# Side-chain preferences of a nanobody against a DNA transformation protein

A phenylalanine in a loop of the target, a DNA transformation protein, marked the site studied here. In the starting model, side chains from the nanobody's framework and all three binding loops (CDRs) gathered around it.

Target sequence: MSVSNDFLEYILDQFSAWDDVSTQRMFGGAGLYRHGKMFGLVFDDVAYLKVDETNRGKYEESGSSPFKPFPERPTSVSYFEIPADILEDPEELIEWSAESLSIQQKRK

Starting nanobody: EVQLVESGGGLVQPGRSLTLSCAASGFTISGEINGWYRQAPGKQRELVAAIFGDDTTYADSVKGRFTISRDNAKNSIYLQMNSLRPEDTALYYCAALVFSAGGIYWGQGTQVTVSS

Folding the sequences together gives this model.
């Protein structure tokens, strides 16, 4: 599993209007951070955002799949694929990402 | 309060072995991605080994020499390093992608020096 430099550059460009977004590579992918909190993930050149019960519905309506670190296993985690039309639209991407960051900021 | 605490580093001669340990607290390791990174002076931090469930992965430079394992009862991750070489000299970090706590976490590092 890996993430290309070109894909990470594309992701960061899509976030250019949202200050303090950074990446941290780990385990062949990358975490997406803002203000010290991880709100998203990138693995195998697919981008994911943190989801809980407050925002899950629109991901499911879009047909997005949860992140599965090992595709052959049934286990998944609460990060969902960003729909392509959202990823390609910086304003929508930032809006959806701000929701994910809010979920992480509520953690004690 | 996620914490990762490494131990077991030291100075060893080439060809010898070391075992690194990482004690995790604030989360249960069995549901998360855990691994080891290393960083030599002037170089980028690189993945050495990772474990999730029964699956493991290794950097090409350590395959066949290093083994990652875990002990769920002790909530600990280990790196068995055999046939050590001078190029294995680095600060070794325990790392975790902790889905339950929503982030990537690092230990402070333990130094391994392989000197001939």
């Amino acid at each position: 599993m890996s993430v290309s430099n070109d894909f990470l550059e594309y992701i960061l460009d899509q976030f250019s209007a949202w200050d303090d977004v950074s990446t941290q590579r780990m385990f062949g992918g990358a975490g997406l951070y803002r203000h010290g909190k991880m709100f998203g993930l990138v693995f195998d050149d697919v981008a994911y955002l943190k989801v809980d019960e407050t925002n899950r519905g629109k991901y499911e309506e879009s047909g997005s799949s949860p992140f599965k670190p090992f595709p052959e296993r049934p286990t998944s985690v609460s990060y969902f694929e960003i729909p392509a039309d959202i990823l390609e639209d910086p304003e929508e991407l930032i809006e959806w990402s701000a929701e994910s960051l809010s979920i992480q900021q509520k953690r004690k | 309060e996620v914490q990762l605490v490494e131990s077991g580093g030291g100075l060893v001669q080439p060809g010898r072995s070391l075992t690194l340990s990482c004690a995790a607290s604030g989360f249960t390791i069995s549901g998360e991605i855990n691994g080891w990174y290393r960083q030599a002076p002037g170089k980028q931090r690189e993945l050495v080994a990772a474990i999730f469930g029964d699956d493991t992965t290794y950097a090409d430079s350590v395959k066949g020499r290093f083994t990652i394992s875990r002990d769920n009862a002790k909530n600990s991750i280990y790196l068995q390093m055999n046939s050590l070489r001078p190029e294995d000299t680095a600060l070794y970090y325990c790392a975790a992608l902790v889905f339950s706590a929503g982030g990537i976490y690092w230990g402070q590092g333990t130094q391994v020096t392989v000197s001939s």

All structures and effects were computed, not measured, with each design judged at its predicted interface. Numbering is sequential along each chain and follows no antibody scheme. Every swap was made in the binder, and each design was built on and compared with the running best.

## A95→S

With A95→S, predicted engagement with the target was severely impaired. At the base of CDR3, the alanine had only grazed target M26 and F27, yet the serine design had no reliable bound arrangement. A hydroxyl may have been costly to bury beside these nonpolar residues.

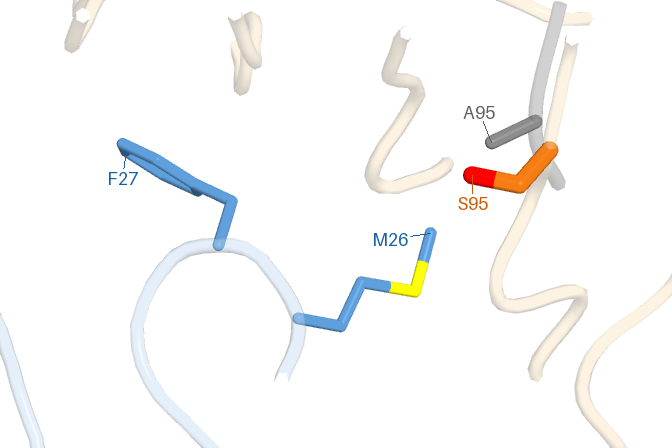
A95→S beside target M26 and F27, with the old side chain in gray, the new one in orange and the target's residues in blue. In every panel, a dashed line is a polar contact in that particular model; the text follows the consensus of the predictions, so the two can differ.

## D55→N

For D55→N, the prediction was essentially unchanged binding, and the swap was not kept. The CDR2 aspartate had no consistent partner, whereas the neutral asparagine lay against target F70. Losses elsewhere, including the contacts of binder Y37 and W106 with target M26, may have offset this gain.

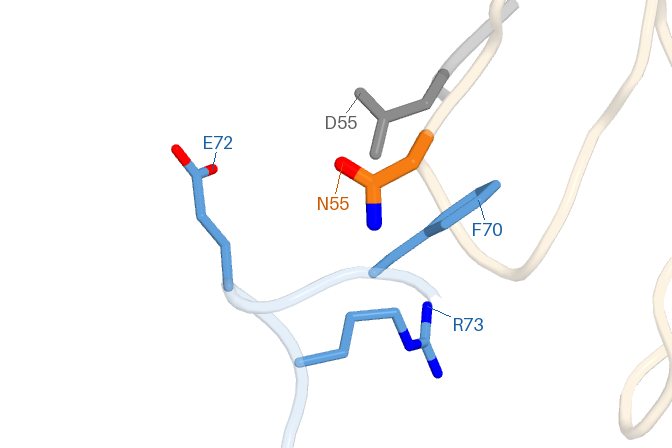
D55→N with target F70, E72 and R73.

## S100→W

With S100→W introduced, predicted affinity fell sharply. The backbone of this CDR3 serine had formed a hydrogen bond to target R107, but with tryptophan the binder could not be placed confidently. The large indole perhaps did not fit the loop's bound shape.

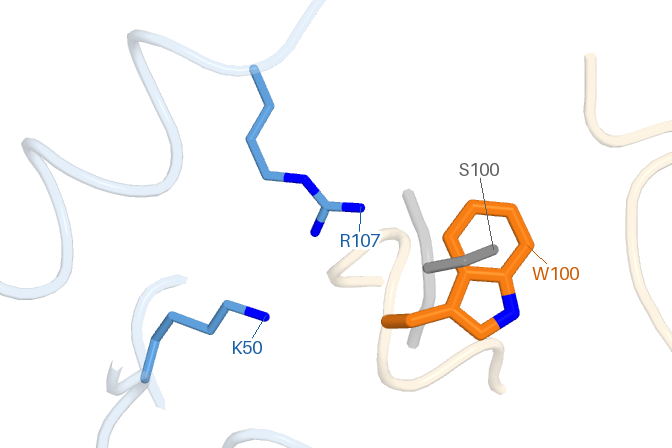
S100→W with target K50 and R107.

## L97→D

The binder was altered by L97→D, and its modelled grip loosened greatly. The CDR3 leucine had rested on target F27, M38 and F43, and no credible complex emerged without it. This hydrophobic patch probably could not compensate a carboxylate for losing its surrounding water.

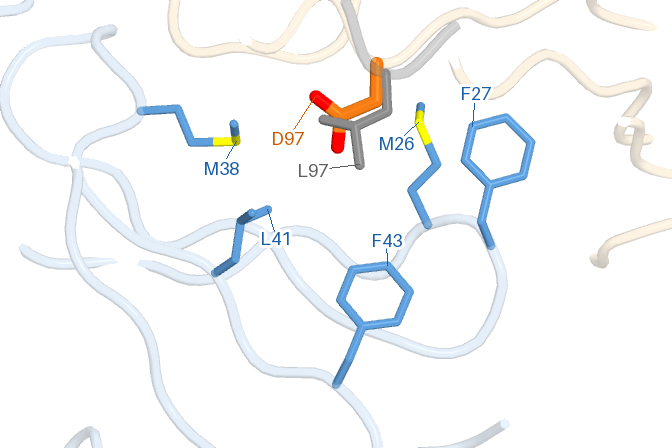
L97→D laid onto the earlier design's pose, with target M26, F27, M38, L41 and F43.

## I33→T/G103→D/I104→F

Taken together, I33→T/G103→D/I104→F appeared to disfavor predicted binding strongly. In CDR1, I33 had contacted target F27, while in CDR3, G103 had skimmed target M38 and I104 had met target M26 and M38. The new design had no dependable placement. Added polarity near hydrophobic residues was a plausible cause, but no single swap could be blamed.

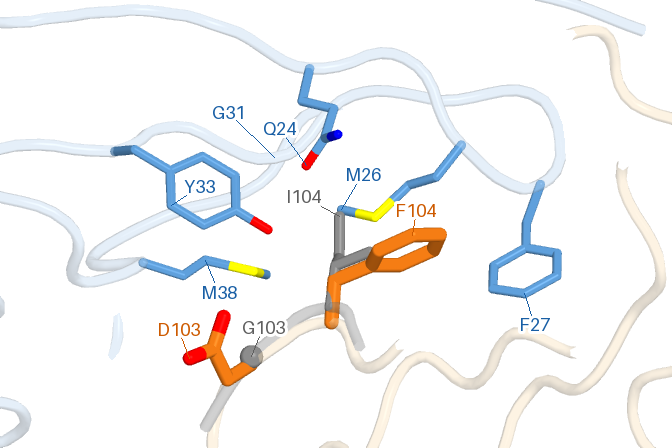
I104→F and G103→D with target residues including M26, F27, Y33 and M38.

## N34→M

The N34→M design showed enhanced computed binding and became the running best. Both side chains at this CDR1 position only brushed target F27, and a backbone hydrogen bond from binder G102 to target Q104 disappeared. The contacts did not explain the improvement.

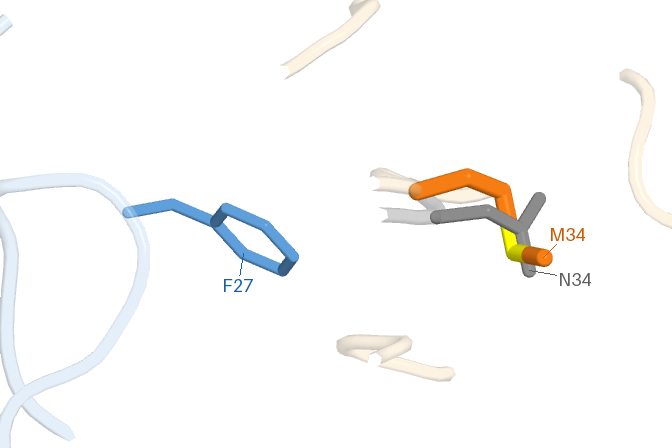
N34→M beside target F27.

## G35→R/D54→E/A95→V

When the binder took on G35→R/D54→E/A95→V, its expected engagement was badly impaired. G35 in CDR1 had lain at the edge of target F27, D54 in CDR2 had lacked a stable contact, and A95 had by now settled against target M26. No convincing complex was obtained, possibly because larger residues at binder positions 35 and 95 crowded the site, although the swaps were not separated.

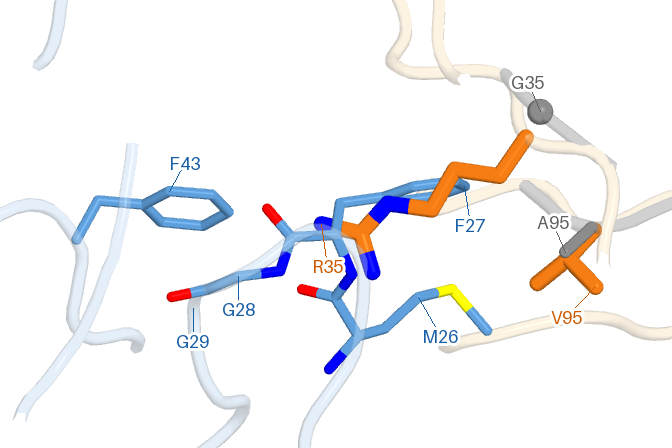
G35→R and A95→V laid onto the earlier design's pose, with target M26, F27, G28, G29 and F43.

## D55→G/T57→R/A101→R

For D55→G/T57→R/A101→R, the prediction was stronger binding, and all three swaps were carried forward. In CDR2, where threonine had made no lasting contact, R57 lay along target F70 and formed a salt bridge with target E72. Binder G55 and R101 made only glancing contacts, while binder F52 gained target V77. Arginine's long, positively charged side chain plausibly suited this aromatic and acidic stretch, though its contribution was not isolated.

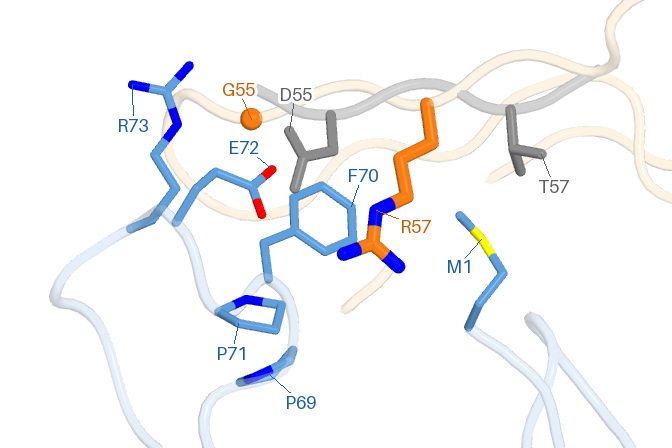
T57→R and D55→G with target M1 and the stretch from P69 to R73.

## F99→L/R101→L/I104→F

With F99→L/R101→L/I104→F introduced into CDR3, computed affinity fell. F99 had reached target L41, F67, P69, V77 and Y79, but the smaller leucine retained only V77 and Y79. Binder position 104 kept target M26 and gained F27, but lost Q24 and a backbone hydrogen bond to Y33. Binder position 101 stayed peripheral. Either set of losses could have contributed.

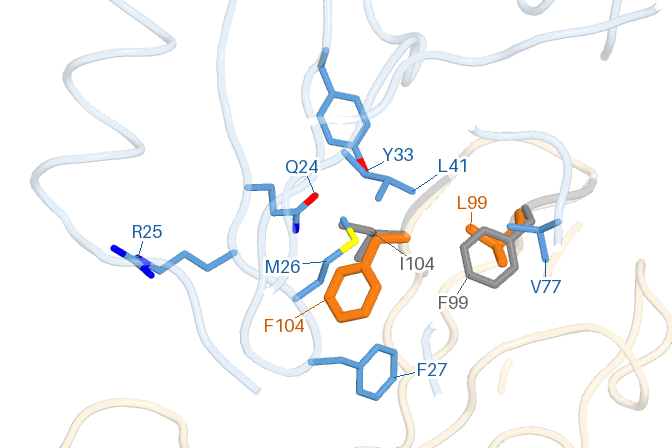
F99→L and I104→F with target residues including Q24, M26, F27, Y33, L41 and V77.

## A96→I

Altering the binder by A96→I loosened its predicted grip considerably. Neither residue at this CDR3 position made much target contact, but the binder shifted, separating its F52 from target T75 and V77 and its R57 from target F70. The branched side chain may have disturbed how the whole domain was seated.

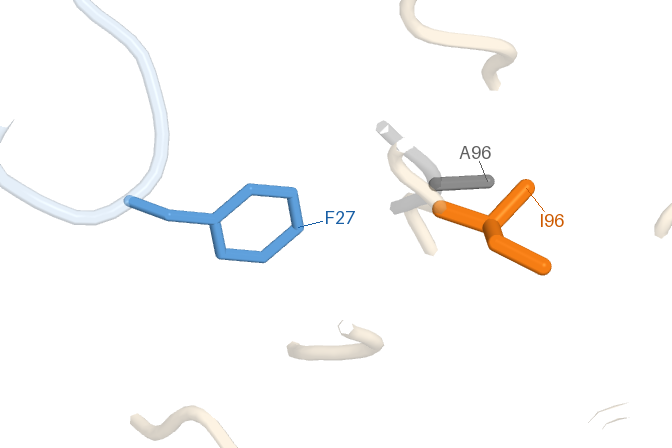
A96→I beside target F27.

## Y105→I

Taken on its own, Y105→I appeared to disfavor binding in the model. The CDR3 tyrosine's faint contact with target M26 vanished, while binder R101 gained a hydrogen bond to the backbone of target K108. These small changes offered no clear explanation.

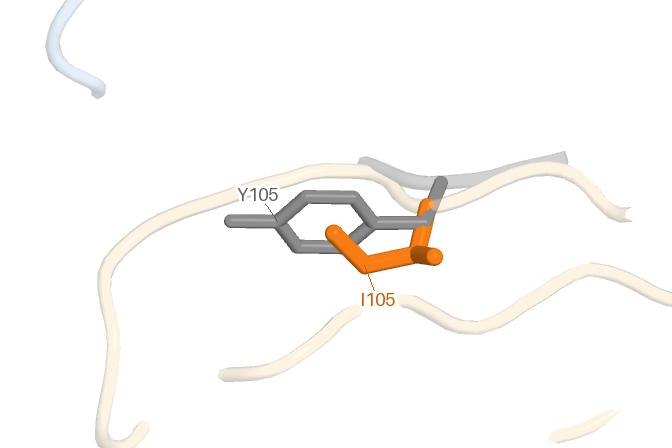
Y105→I, with no target residue close enough to be drawn.

## R57→S/F99→L/G102→S

The R57→S/F99→L/G102→S design showed greatly diminished predicted binding and had no trustworthy bound position. It removed the arginine that paired with target E72, shrank the side chain reaching from target L41 to Y79, and replaced a flexible CDR3 glycine near target M38, Y79 and Q104. Both designs containing F99→L lost ground, but neither tested it alone.

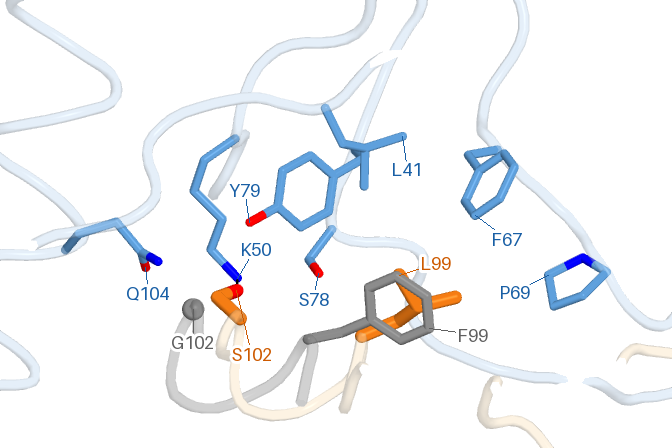
F99→L and G102→S with target residues including L41, K50, F67, P69, Y79 and Q104.

## L97→F

When the binder took on L97→F, its predicted engagement was enhanced, giving a new running best. Phenylalanine kept the leucine's contacts with target F27, M38, L41 and F43 and added M26 and A30. Binder I33 also reached target F43 and F70, and binder D54 formed a salt bridge with target R73, although some contacts with target P69 and T75 lapsed. Alongside the aspartate result, this suggested a hydrophobic pocket with room for a ring.

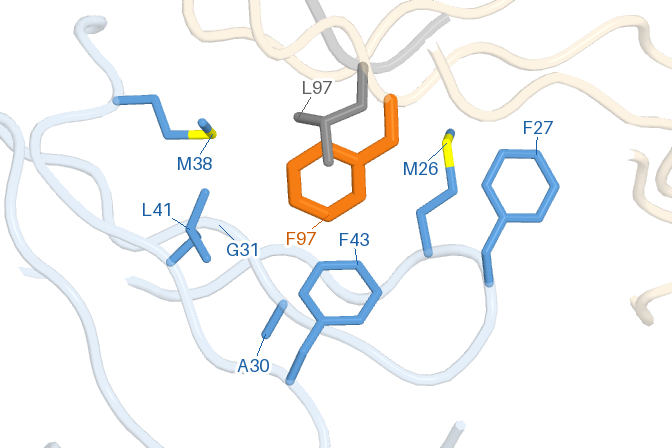
L97→F among target M26, F27, A30, G31, M38, L41 and F43.

## R57→I

For R57→I, the prediction was much weaker binding. In the running best, the arginine had been modelled donating a hydrogen bond to the backbone of target M1, rather than pairing with E72. An isoleucine side chain could do neither, and the binder's placement became uncertain. A long polar side chain seemed to matter here, even though its partner varied.

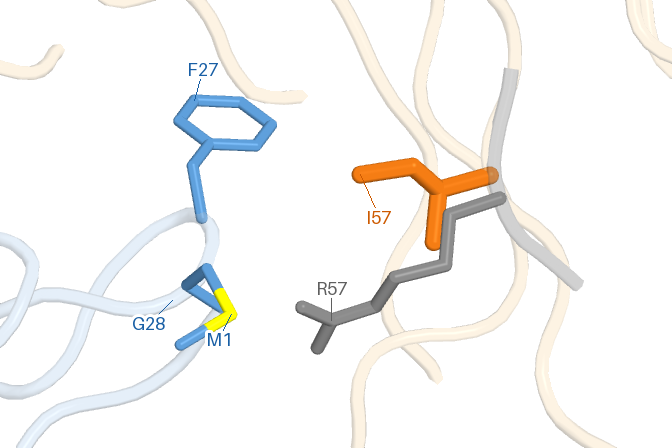
R57→I with target M1, F27 and G28.

## R101→G

With R101→G introduced, modelled affinity fell. The CDR3 arginine had sat near the like charge of target R107, whereas glycine lightly touched target K37, M38 and Q104. Relieving that repulsion might have been expected to help, but glycine perhaps made the loop too flexible. Elsewhere, binder I33 exchanged target F43 and F70 for P69.

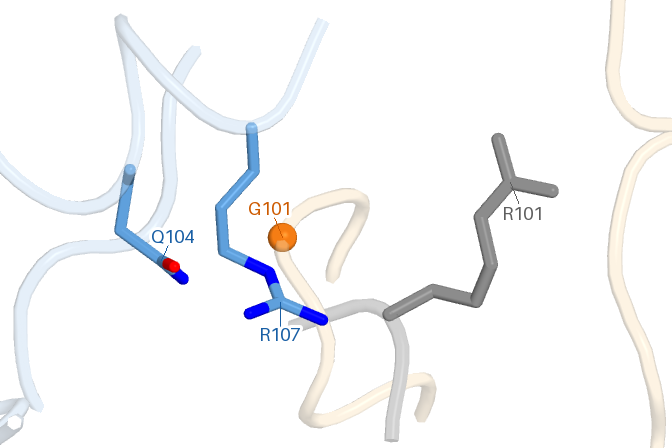
R101→G with target Q104 and R107.

## I33→L

The binder was altered by I33→L, which tightened its predicted grip and was kept. This CDR1 position still contacted target F27, F43 and F70, but binder F52 regained target P69, T75 and V77, and binder R70 no longer lay close to the like-charged target R73. Leucine's different branching may have let the neighboring CDR2 settle more closely.

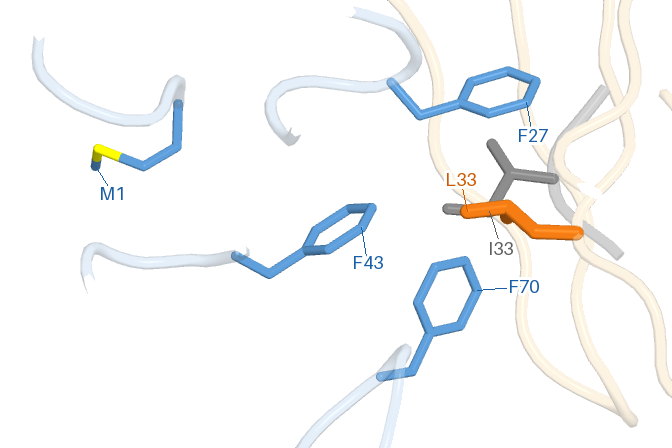
I33→L with target M1, F27, F43 and F70.

## The interface as a whole

The best design overall carried I33→L/N34→M/D55→G/T57→R/L97→F/A101→R. It was predicted to bind far better than the starting nanobody, with a confidently modelled interface.

Its sequence: EVQLVESGGGLVQPGRSLTLSCAASGFTISGELMGWYRQAPGKQRELVAAIFGDGTRYADSVKGRFTISRDNAKNSIYLQMNSLRPEDTALYYCAAFVFSRGGIYWGQGTQVTVSS

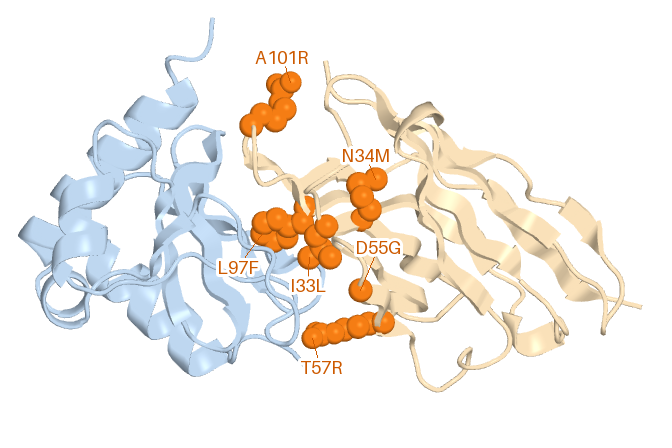
The whole final complex, with the target in pale blue, the binder in pale orange and side chains that differ from the start as orange spheres.

The predictions favored a hydrophobic enclosure for target M26 and F27: an aromatic ring at binder position 97 and leucine at 33, supported by binder Y37, L47, A50, I104 and W106. Phenylalanines at binder positions 52 and 99 covered the target loop around P69 and V77. At the rim, binder R57 and D54 supplied charges complementary to target E72 and R73. Methionine was preferred to asparagine at binder position 34, and arginine to glycine at 101, for less evident reasons.

The predictions argued against a negative charge at binder position 97, a hydroxyl at 95, added bulk at 96 or 100, and isoleucine in place of R57 or Y105. Overall, they favored placing large nonpolar side chains where the target had room for them, while keeping small alanines at the base of CDR3.